Editing a nanobody against a LuxR family regulator

The target is a LuxR family transcriptional regulator from Pseudomonas endophytica.

Target sequence: MHQPQSVTSGQSTRRTKQIQNSEISVSAIKLTPKEKEVLAWGAMGKTSWEIALILKCTESGVNFHFGNIRHKFGVSSRASALIKATALGLVTPY

Starting nanobody sequence: DVQLQASGGGSVQAGGSLRLSCVASQNLSSIDLLGWYRQVPGSQRERVALIYKDSTPYAGSVEGRFTISRDNAKNSIYLQMNNLKPEDSAVYYCRASDKRGYWGQGTQVTVSS

In silico complex, binder last:
Amino acid sequence: MHQPQSVTSGQSTRRTKQIQNSEISVSAIKLTPKEKEVLAWGAMGKTSWEIALILKCTESGVNFHFGNIRHKFGVSSRASALIKATALGLVTPY
Amino acid sequence: DVQLQASGGGSVQAGGSLRLSCVASQNLSSIDLLGWYRQVPGSQRERVALIYKDSTPYAGSVEGRFTISRDNAKNSIYLQMNNLKPEDSAVYYCRASDKRGYWGQGTQVTVSS
């Protein structure tokens, strides 16, 4: 039942396949649970102050999470982060 | 979509009062978040006052001087601004947010010393 498979060469054909690199890149973005919550509310158009009220935390804490999100996405603005998150299927804005 | 029209801005001397009004195109009773933000040229829009469920939080700089209220029968929210200071000068924007966020076009408040 082993598949000493050149499958791995198939599996490890990895870098030669552009699709696999794209999928790895997407899966490499790791958001914390709080970052996911903050991003989802941001995609619904909430401000940091409003998100803080909803999540019962501080506005500065929300801003900190958006900072981490911007860094992880490699973007300089919240708007760009939301566009990228939508394109990656991480959020569905209303 | 909710359309918001803000009014009531103007020029006033320090220590004076103004009342801002914002009329919504749709019934406000179903909207979870209502409020006011303000913006000075060259700065980001900053918080002023919100109504969220049982809470009416204020920015610290306006607490005790500004009062937010709503009148669902008139589809309106208000901002009563007392003891105005020059640093309150800004364009004031009303805000509604349910599943989406909506902004009014703003009304200018200018406070001279």
């Amino acid at each position: 039942m082993h598949q000493p498979q050149s499958v791995t060469s198939g599996q490890s054909t990895r870098r030669t396949k552009q699709i696999q690199n794209s999928e790895i890149s997407v899966s490499a973005i790791k958001l914390t649970p709080k970052e996911k919550e903050v991003l989802a509310w941001g995609a619904m158009g909430k401000t940091s102050w409003e998100i803080a009220l909803i999540l019962k935390c501080t506005e500065s804490g929300v801003n900190f999470h958006f900072g981490n999100i911007r860094h992880k996405f490699g973007v300089s603005s919240r708007a760009s982060a939301l566009i990228k998150a939508t394109a990656l299927g991480l959020v569905t804005p209303y | 979509d909710v359309q918001l029209q803000a009014s009531g801005g103007g020029s006033v001397q320090a220590g004076g009062s103004l009342r801002l009004s914002c009329v919504a195109s749709q019934n406000l009773s179903s909207i979870d978040l209502l409020g006011w933000y303000r913006q000075v040229p060259g700065s980001q829009r900053e918080r002023v006052a919100l109504i969220y469920k049982d809470s009416t939080p204020y920015a610290g700089s306006v607490e005790g001087r500004f009062t937010i209220s709503r009148d669902n029968a008139k589809n309106s929210i208000y901002l009563q601004m007392n003891n105005l200071k020059p640093e309150d000068s800004a364009v004031y924007y009303c805000r509604a947010s349910d599943k989406r966020g909506y902004w009014g076009q703003g009304t200018q408040v200018t406070v001279s010393s």

All structures and changes in binding here are computed predictions, not measurements.

The first design makes Y52F, Y58L and K99Q in the binder, numbered sequentially along its chain. Tyr52 rests on target Leu53 and Ile54, Tyr58 grazes target Trp49, and Lys99 lies against target Tyr94. Once these edits are made, the binder is predicted to grip far more loosely than the parent sequence, the best design so far. No reliable bound structure emerges to show which edit is responsible, and all three are dropped.

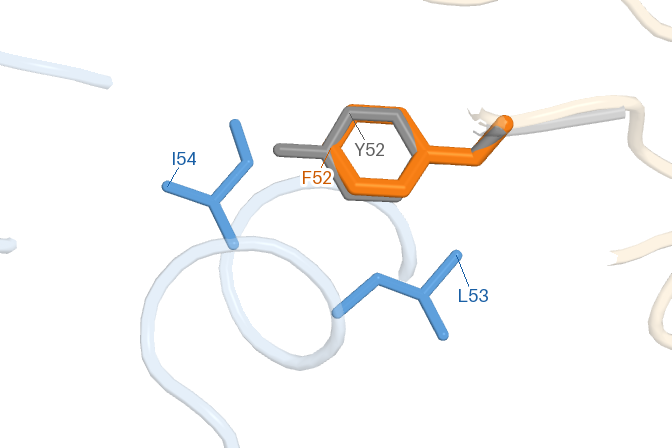
Y52F overlaid on the parent's pose near target Leu53 and Ile54, with the old side chain gray, the new one orange and target residues blue. Each close-up shows one of several predicted models, with close polar atoms joined by dashes; some don't hold up in repeat predictions, and the text doesn't count them.

Next come S55I, P57R and K99L. Binder Ser55 has no steady partner, Pro57 sits against target Trp49 and Leu53, and Lys99 meets target Tyr94. Should the binder carry these edits, its predicted affinity falls sharply. Its position on the target becomes uncertain, leaving the cause open, and the parent sequence stays.

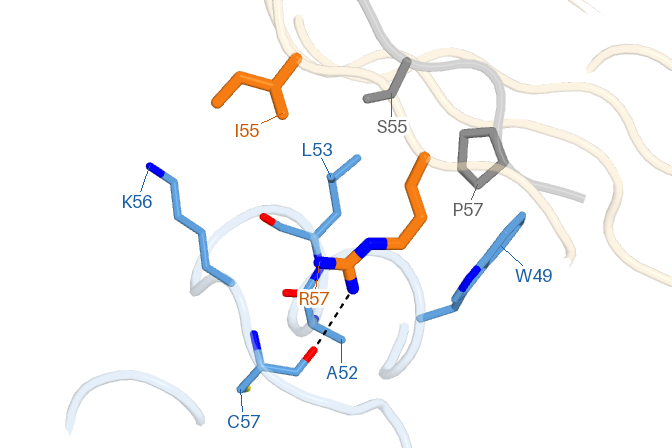
P57R and S55I beside target Trp49, Ala52, Leu53, Lys56 and Cys57.

R95Q, D98P and G101S all change the binder's CDR3 loop. Arg95 forms a salt bridge with target Glu50 and a hydrogen bond to the backbone of target Gly45. The Asp98 backbone hydrogen-bonds to target Lys46, while Gly101 skims target Met44 and Gly45. With these edits, modelled binding suffers, so none is kept. The new contacts are uncertain, but glutamine lacks the charge for a salt bridge and proline restricts the backbone, and either could matter.

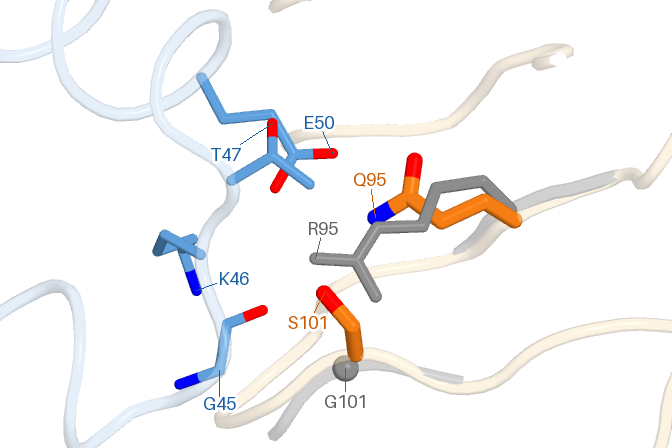
R95Q and G101S overlaid on the parent's pose near target Gly45, Lys46, Thr47 and Glu50.

In the same loop, D98G, R100Y and G101D replace the aspartate whose backbone bonds to target Lys46, an arginine lying against target Tyr94, and the glycine near target Met44. The substitutions greatly reduce predicted affinity and are set aside. There is no dependable complex to inspect, and the loss cannot be assigned to any one edit.

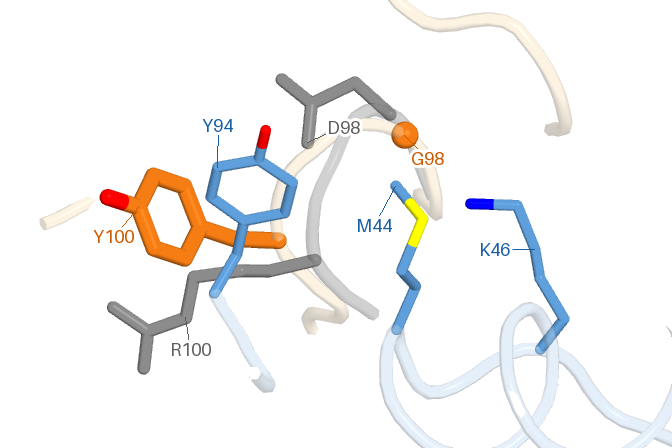
D98G and R100Y overlaid on the parent's pose near target Met44, Lys46 and Tyr94.

S97E alone changes a binder serine that both touches and hydrogen-bonds to target Lys46. The variant is expected to bind much less strongly, and the serine stays. A glutamate beside a lysine might look attractive, but the binder finds no convincing placement. Target Glu50 is also close, so the longer, negative side chain may be both crowded and repelled.

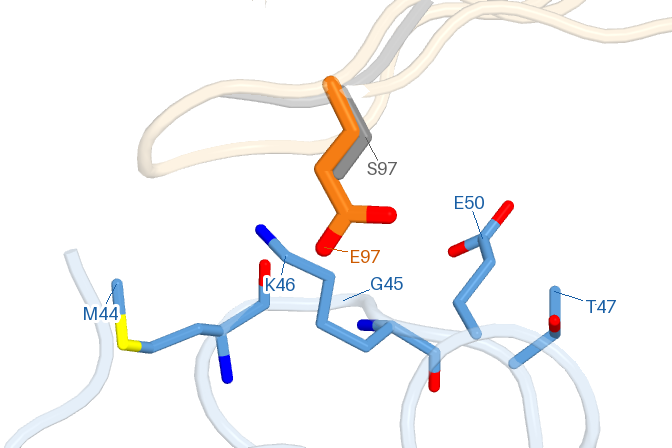
S97E overlaid on the parent's pose near target Lys46, Thr47 and Glu50.

R95I replaces the binder arginine that reaches target Glu50 and Gly45. Once it is made, the computed grip is far looser than the parent's, and the edit is discarded. No trustworthy complex forms in the prediction. Isoleucine can supply neither the salt bridge nor the side-chain hydrogen bond, which suggests that at least one of them matters.

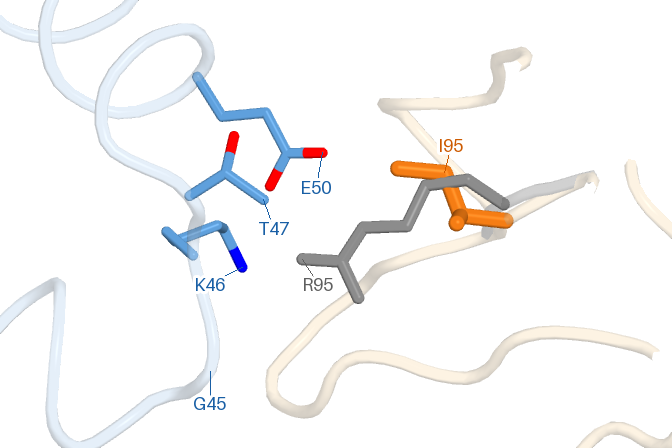
R95I overlaid on the parent's pose near target Gly45, Lys46, Thr47 and Glu50.

The next design pairs L33I in CDR1 with L50S in CDR2. Binder Leu33 leans on target Lys46 and Glu50, and Leu50 on target Trp49. Should the binder carry both, its affinity is predicted to rise, and this becomes the parent sequence.

Ile33 now touches target Glu50 and Ile54, while Ser50 hydrogen-bonds to target Trp49. Binder Arg95 adds packing against target Thr47 and Glu50. Binder Ser97 gains a hydrogen bond to that glutamate but stops packing against target Lys46, and binder Tyr37 leaves target Trp49. The branched isoleucine may fit the target helix better, though its effect cannot be separated from the serine's.

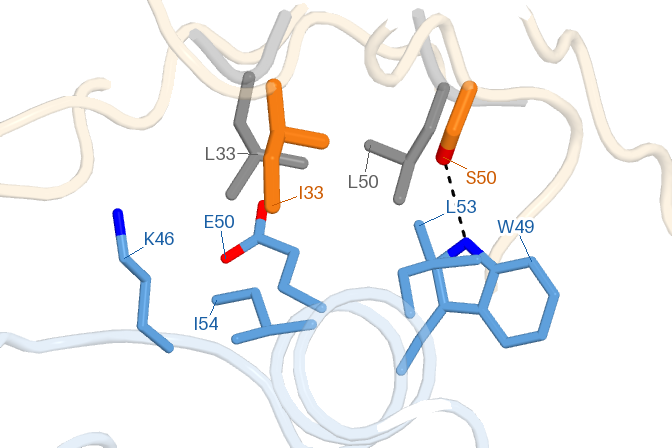
L33I and L50S among target Lys46, Trp49, Glu50, Leu53 and Ile54.

S50L, P57K and R95K follow. They change the binder serine bonded to target Trp49, the proline against target Trp49 and Leu53, and the arginine paired with target Glu50. Predicted binding improves, and all three edits pass into the parent sequence alongside Ile33.

The restored Leu50 covers target Trp49, Glu50 and Leu53, and Lys57 lies along target Trp49, Ala52 and Leu53. Lys95 keeps only the salt bridge. Elsewhere, binder Asp32 gains a salt bridge to target Lys46 as binder Ser97 loses its hydrogen bond there, and binder Tyr37 shifts from target Thr47 to Trp49. Broader nonpolar contact and the added charge pair could explain the gain, but no single edit can claim it.

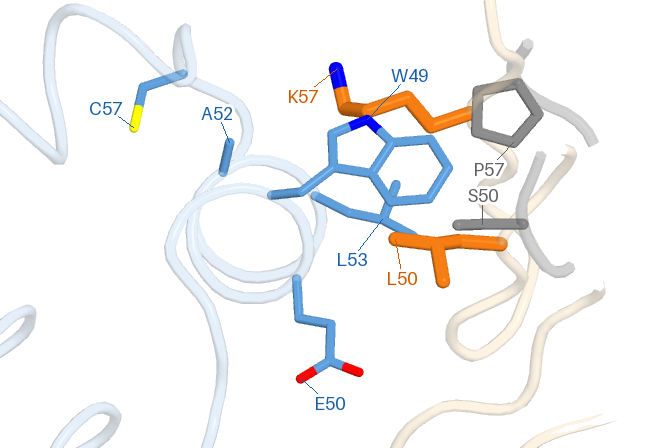
P57K and S50L beside target Trp49, Glu50, Ala52, Leu53 and Cys57.

G101D now appears alone, at a binder glycine with no lasting target contact in this parent. The substitution enhances predicted affinity and is carried forward. Asp101 has no steady partner either, and although binder Ile33 picks up contact with target Lys46, the contacts do not really explain the gain. The same edit was part of an earlier losing design, so a poor combination need not rule out each of its members.

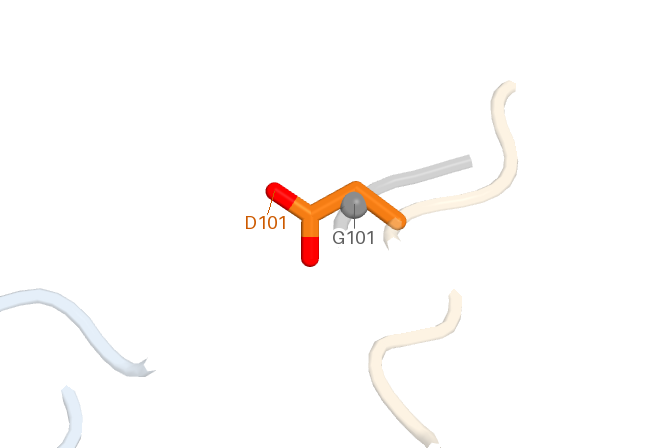
G101D, with no target residue close enough to be drawn.

S97T adds a methyl group to binder Ser97, which in the current parent's model again touches and hydrogen-bonds to target Lys46. The variant is expected to bind less strongly and is not kept. Thr97 still touches that lysine but loses the hydrogen bond, and binder Asp32 stops packing against target Trp41 and Lys46. A new bond from binder Lys57 to the backbone of target Cys57 apparently does not compensate. Even a little extra bulk seems to disturb this spot.

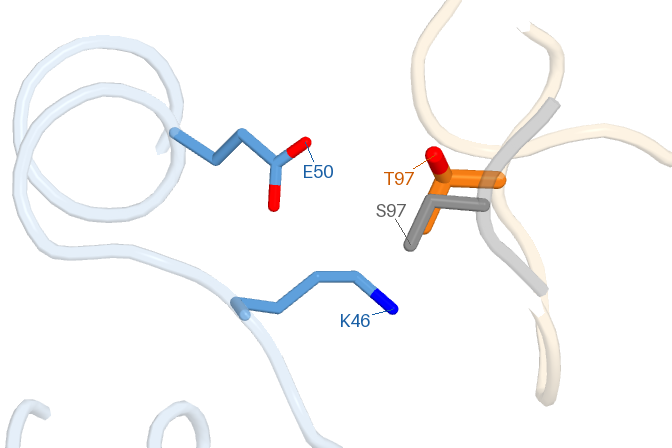
S97T next to target Lys46 and Glu50.

Y52V swaps out the binder ring resting on target Leu53 and Ile54. Once it is made, the binder is predicted to hold the target far more loosely, so Tyr52 remains. The bound arrangement is unresolved, but valine is probably too short to cover this nonpolar patch as the ring does.

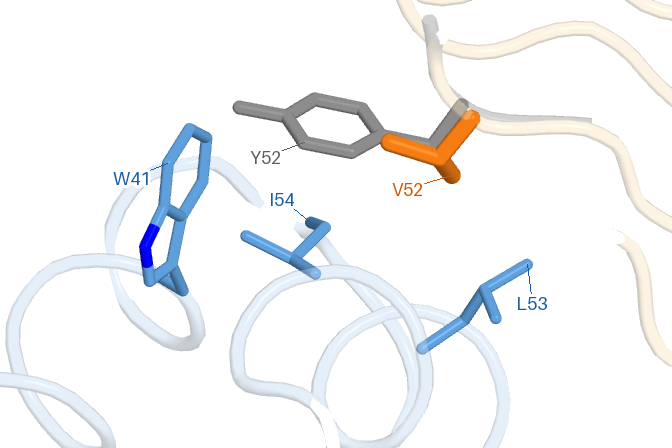
Y52V near target Trp41, Leu53 and Ile54.

I33Q and K99R change binder Ile33, nestled among target Lys46, Glu50 and Ile54, and binder Lys99, which meets target Tyr94. Should the binder carry this pair, its computed affinity drops steeply, and the parent sequence stands. Arg99 keeps the tyrosine contact. Gln33 touches only target Glu50, bonding to its backbone, and binder Tyr37 also gains a bond to that residue. Meanwhile, binder Asp32 loses its packing and its salt bridge. The pattern points toward position 33, where polar bonds may be a poor trade for nonpolar fit, though that edit is not isolated.

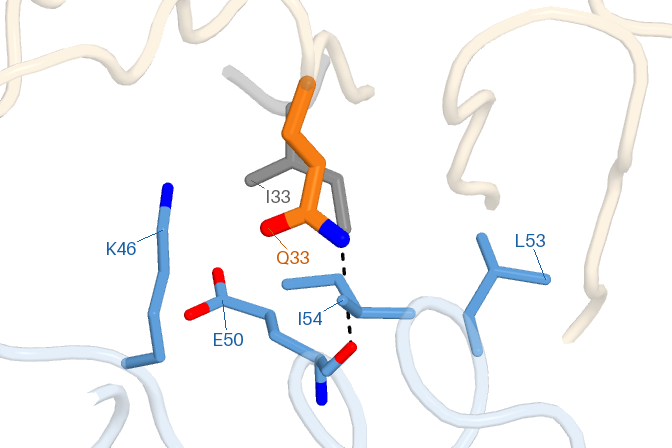
I33Q among target Lys46, Glu50, Leu53 and Ile54.

D32N and S97A alter two binder partners of target Lys46. Asp32 forms a salt bridge with it while touching target Trp41, and Ser97 offers it a hydrogen bond. Modelled binding suffers badly, and both edits are dropped. Asn32 has no steady contact, and Ala97 only brushes the lysine. Neither edit adds much bulk, so the missing charge, the missing hydroxyl or both are the likely cause.

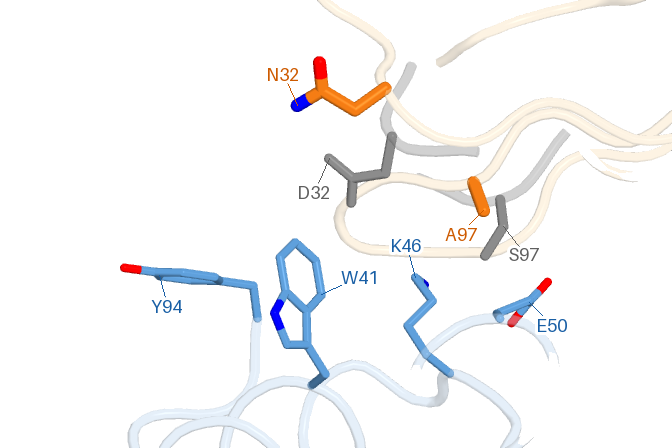
D32N and S97A near target Trp41, Lys46, Glu50 and Tyr94.

Another design combines D32W, I33Y and T56M. Binder Asp32 and Ile33 together contact target Trp41, Lys46, Glu50 and Ile54, while Thr56 just reaches target Leu53. These substitutions sharply reduce predicted affinity and are left behind. No clear binding arrangement emerges. Two large rings may overfill the space beside CDR1, and tryptophan cannot preserve the salt bridge.

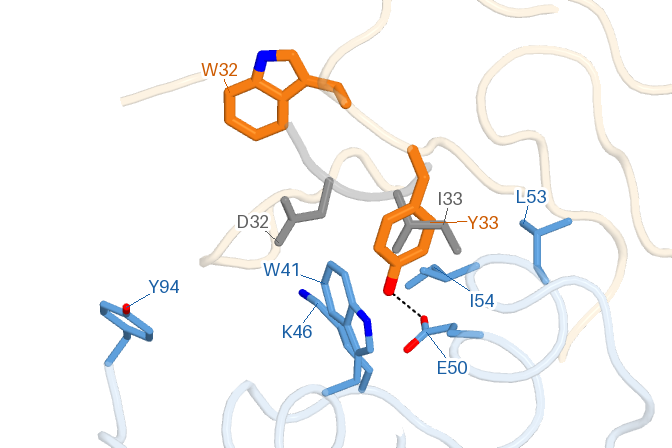
I33Y and D32W near target Trp41, Lys46, Glu50 and Ile54.

L50H, S55I and K99D replace the binder leucine on target Trp49, Glu50 and Leu53, a serine grazing target Leu53 and Lys56, and the lysine against target Tyr94. This variant is expected to bind far less strongly, leaving the parent sequence unchanged. Without a credible complex the reason is a guess, but the more polar histidine may suit the leucine's site poorly.

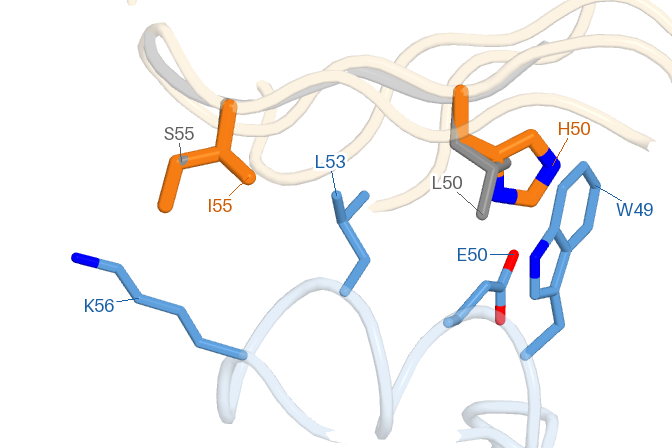
L50H and S55I beside target Trp49, Glu50, Leu53 and Lys56.

Y52V and K57V change two CDR2 side chains that together span target Trp49, Ala52, Leu53 and Ile54. Once both are made, the predicted grip is much looser, and neither is kept. The binder cannot be placed with confidence. Y52V alone already causes a large predicted loss, so this says little about valine at position 57.

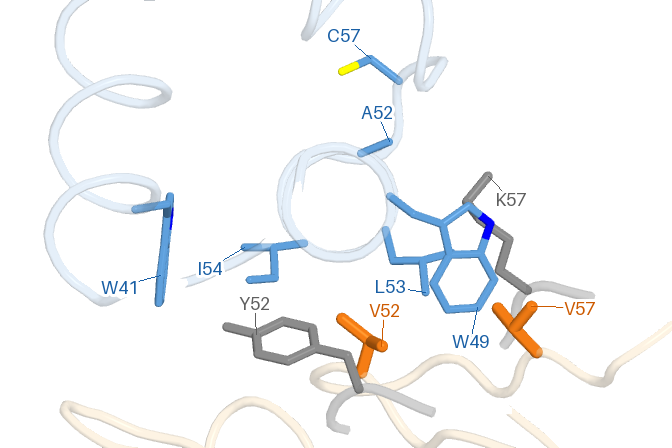
K57V and Y52V near target Trp49, Ala52, Leu53 and Ile54.

L50I, Y52I and Y58V also lie in CDR2. Leu50 contacts target Trp49, Glu50 and Leu53, Tyr52 covers target Leu53 and Ile54, and Tyr58 lightly meets target Trp49. Computed binding suffers heavily, and the parent sequence stays. The new contacts are unknown, but the result is consistent with a need for the ring at position 52, even if the other edits contribute.

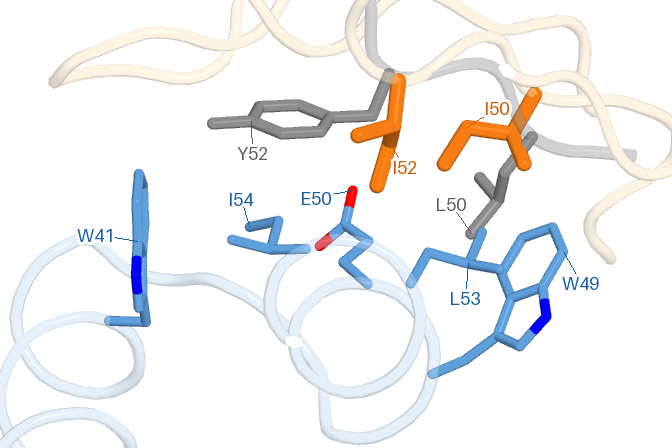
L50I and Y52I near target Trp49, Glu50, Leu53 and Ile54.

The best design overall carries L33I, P57K, R95K and G101D, with position 50 back to leucine. It is predicted to bind far better than the starting nanobody, with moderate confidence in its modelled interface.

Final sequence: DVQLQASGGGSVQAGGSLRLSCVASQNLSSIDILGWYRQVPGSQRERVALIYKDSTKYAGSVEGRFTISRDNAKNSIYLQMNNLKPEDSAVYYCKASDKRDYWGQGTQVTVSS

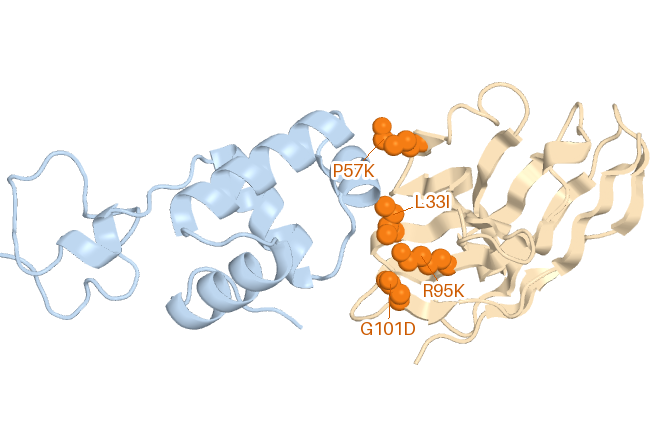
The final complex, with the target pale blue, the binder pale orange and side chains that differ from the start as orange spheres.

The predictions favor a binder that pairs with the target's charges and covers the nonpolar surface beside them. Target Lys46 is held by a negative Asp32, the small hydroxyl side chain of Ser97 and the backbone of Asp98. Target Glu50 appears to want a positive residue at binder position 95, and target Glu59 pairs with binder Arg47, which is never edited.

Across target Trp49, Ala52, Leu53 and Ile54, the favored binder offers a branched Ile33, aromatic Tyr37 and Tyr52, Leu50 and the long chain of Lys57, although serine at 50 also appears in an improved design. Binder Lys99 rests on target Tyr94, and Asp101 helps without a steady contact. The predictions argue against enlarging binder Ser97, removing the charge at 95 or trading Tyr52 for a short branched residue. Less directly, since those edits come in groups, they also discourage losing the charge at 32 or putting a polar or bulky side chain at 33.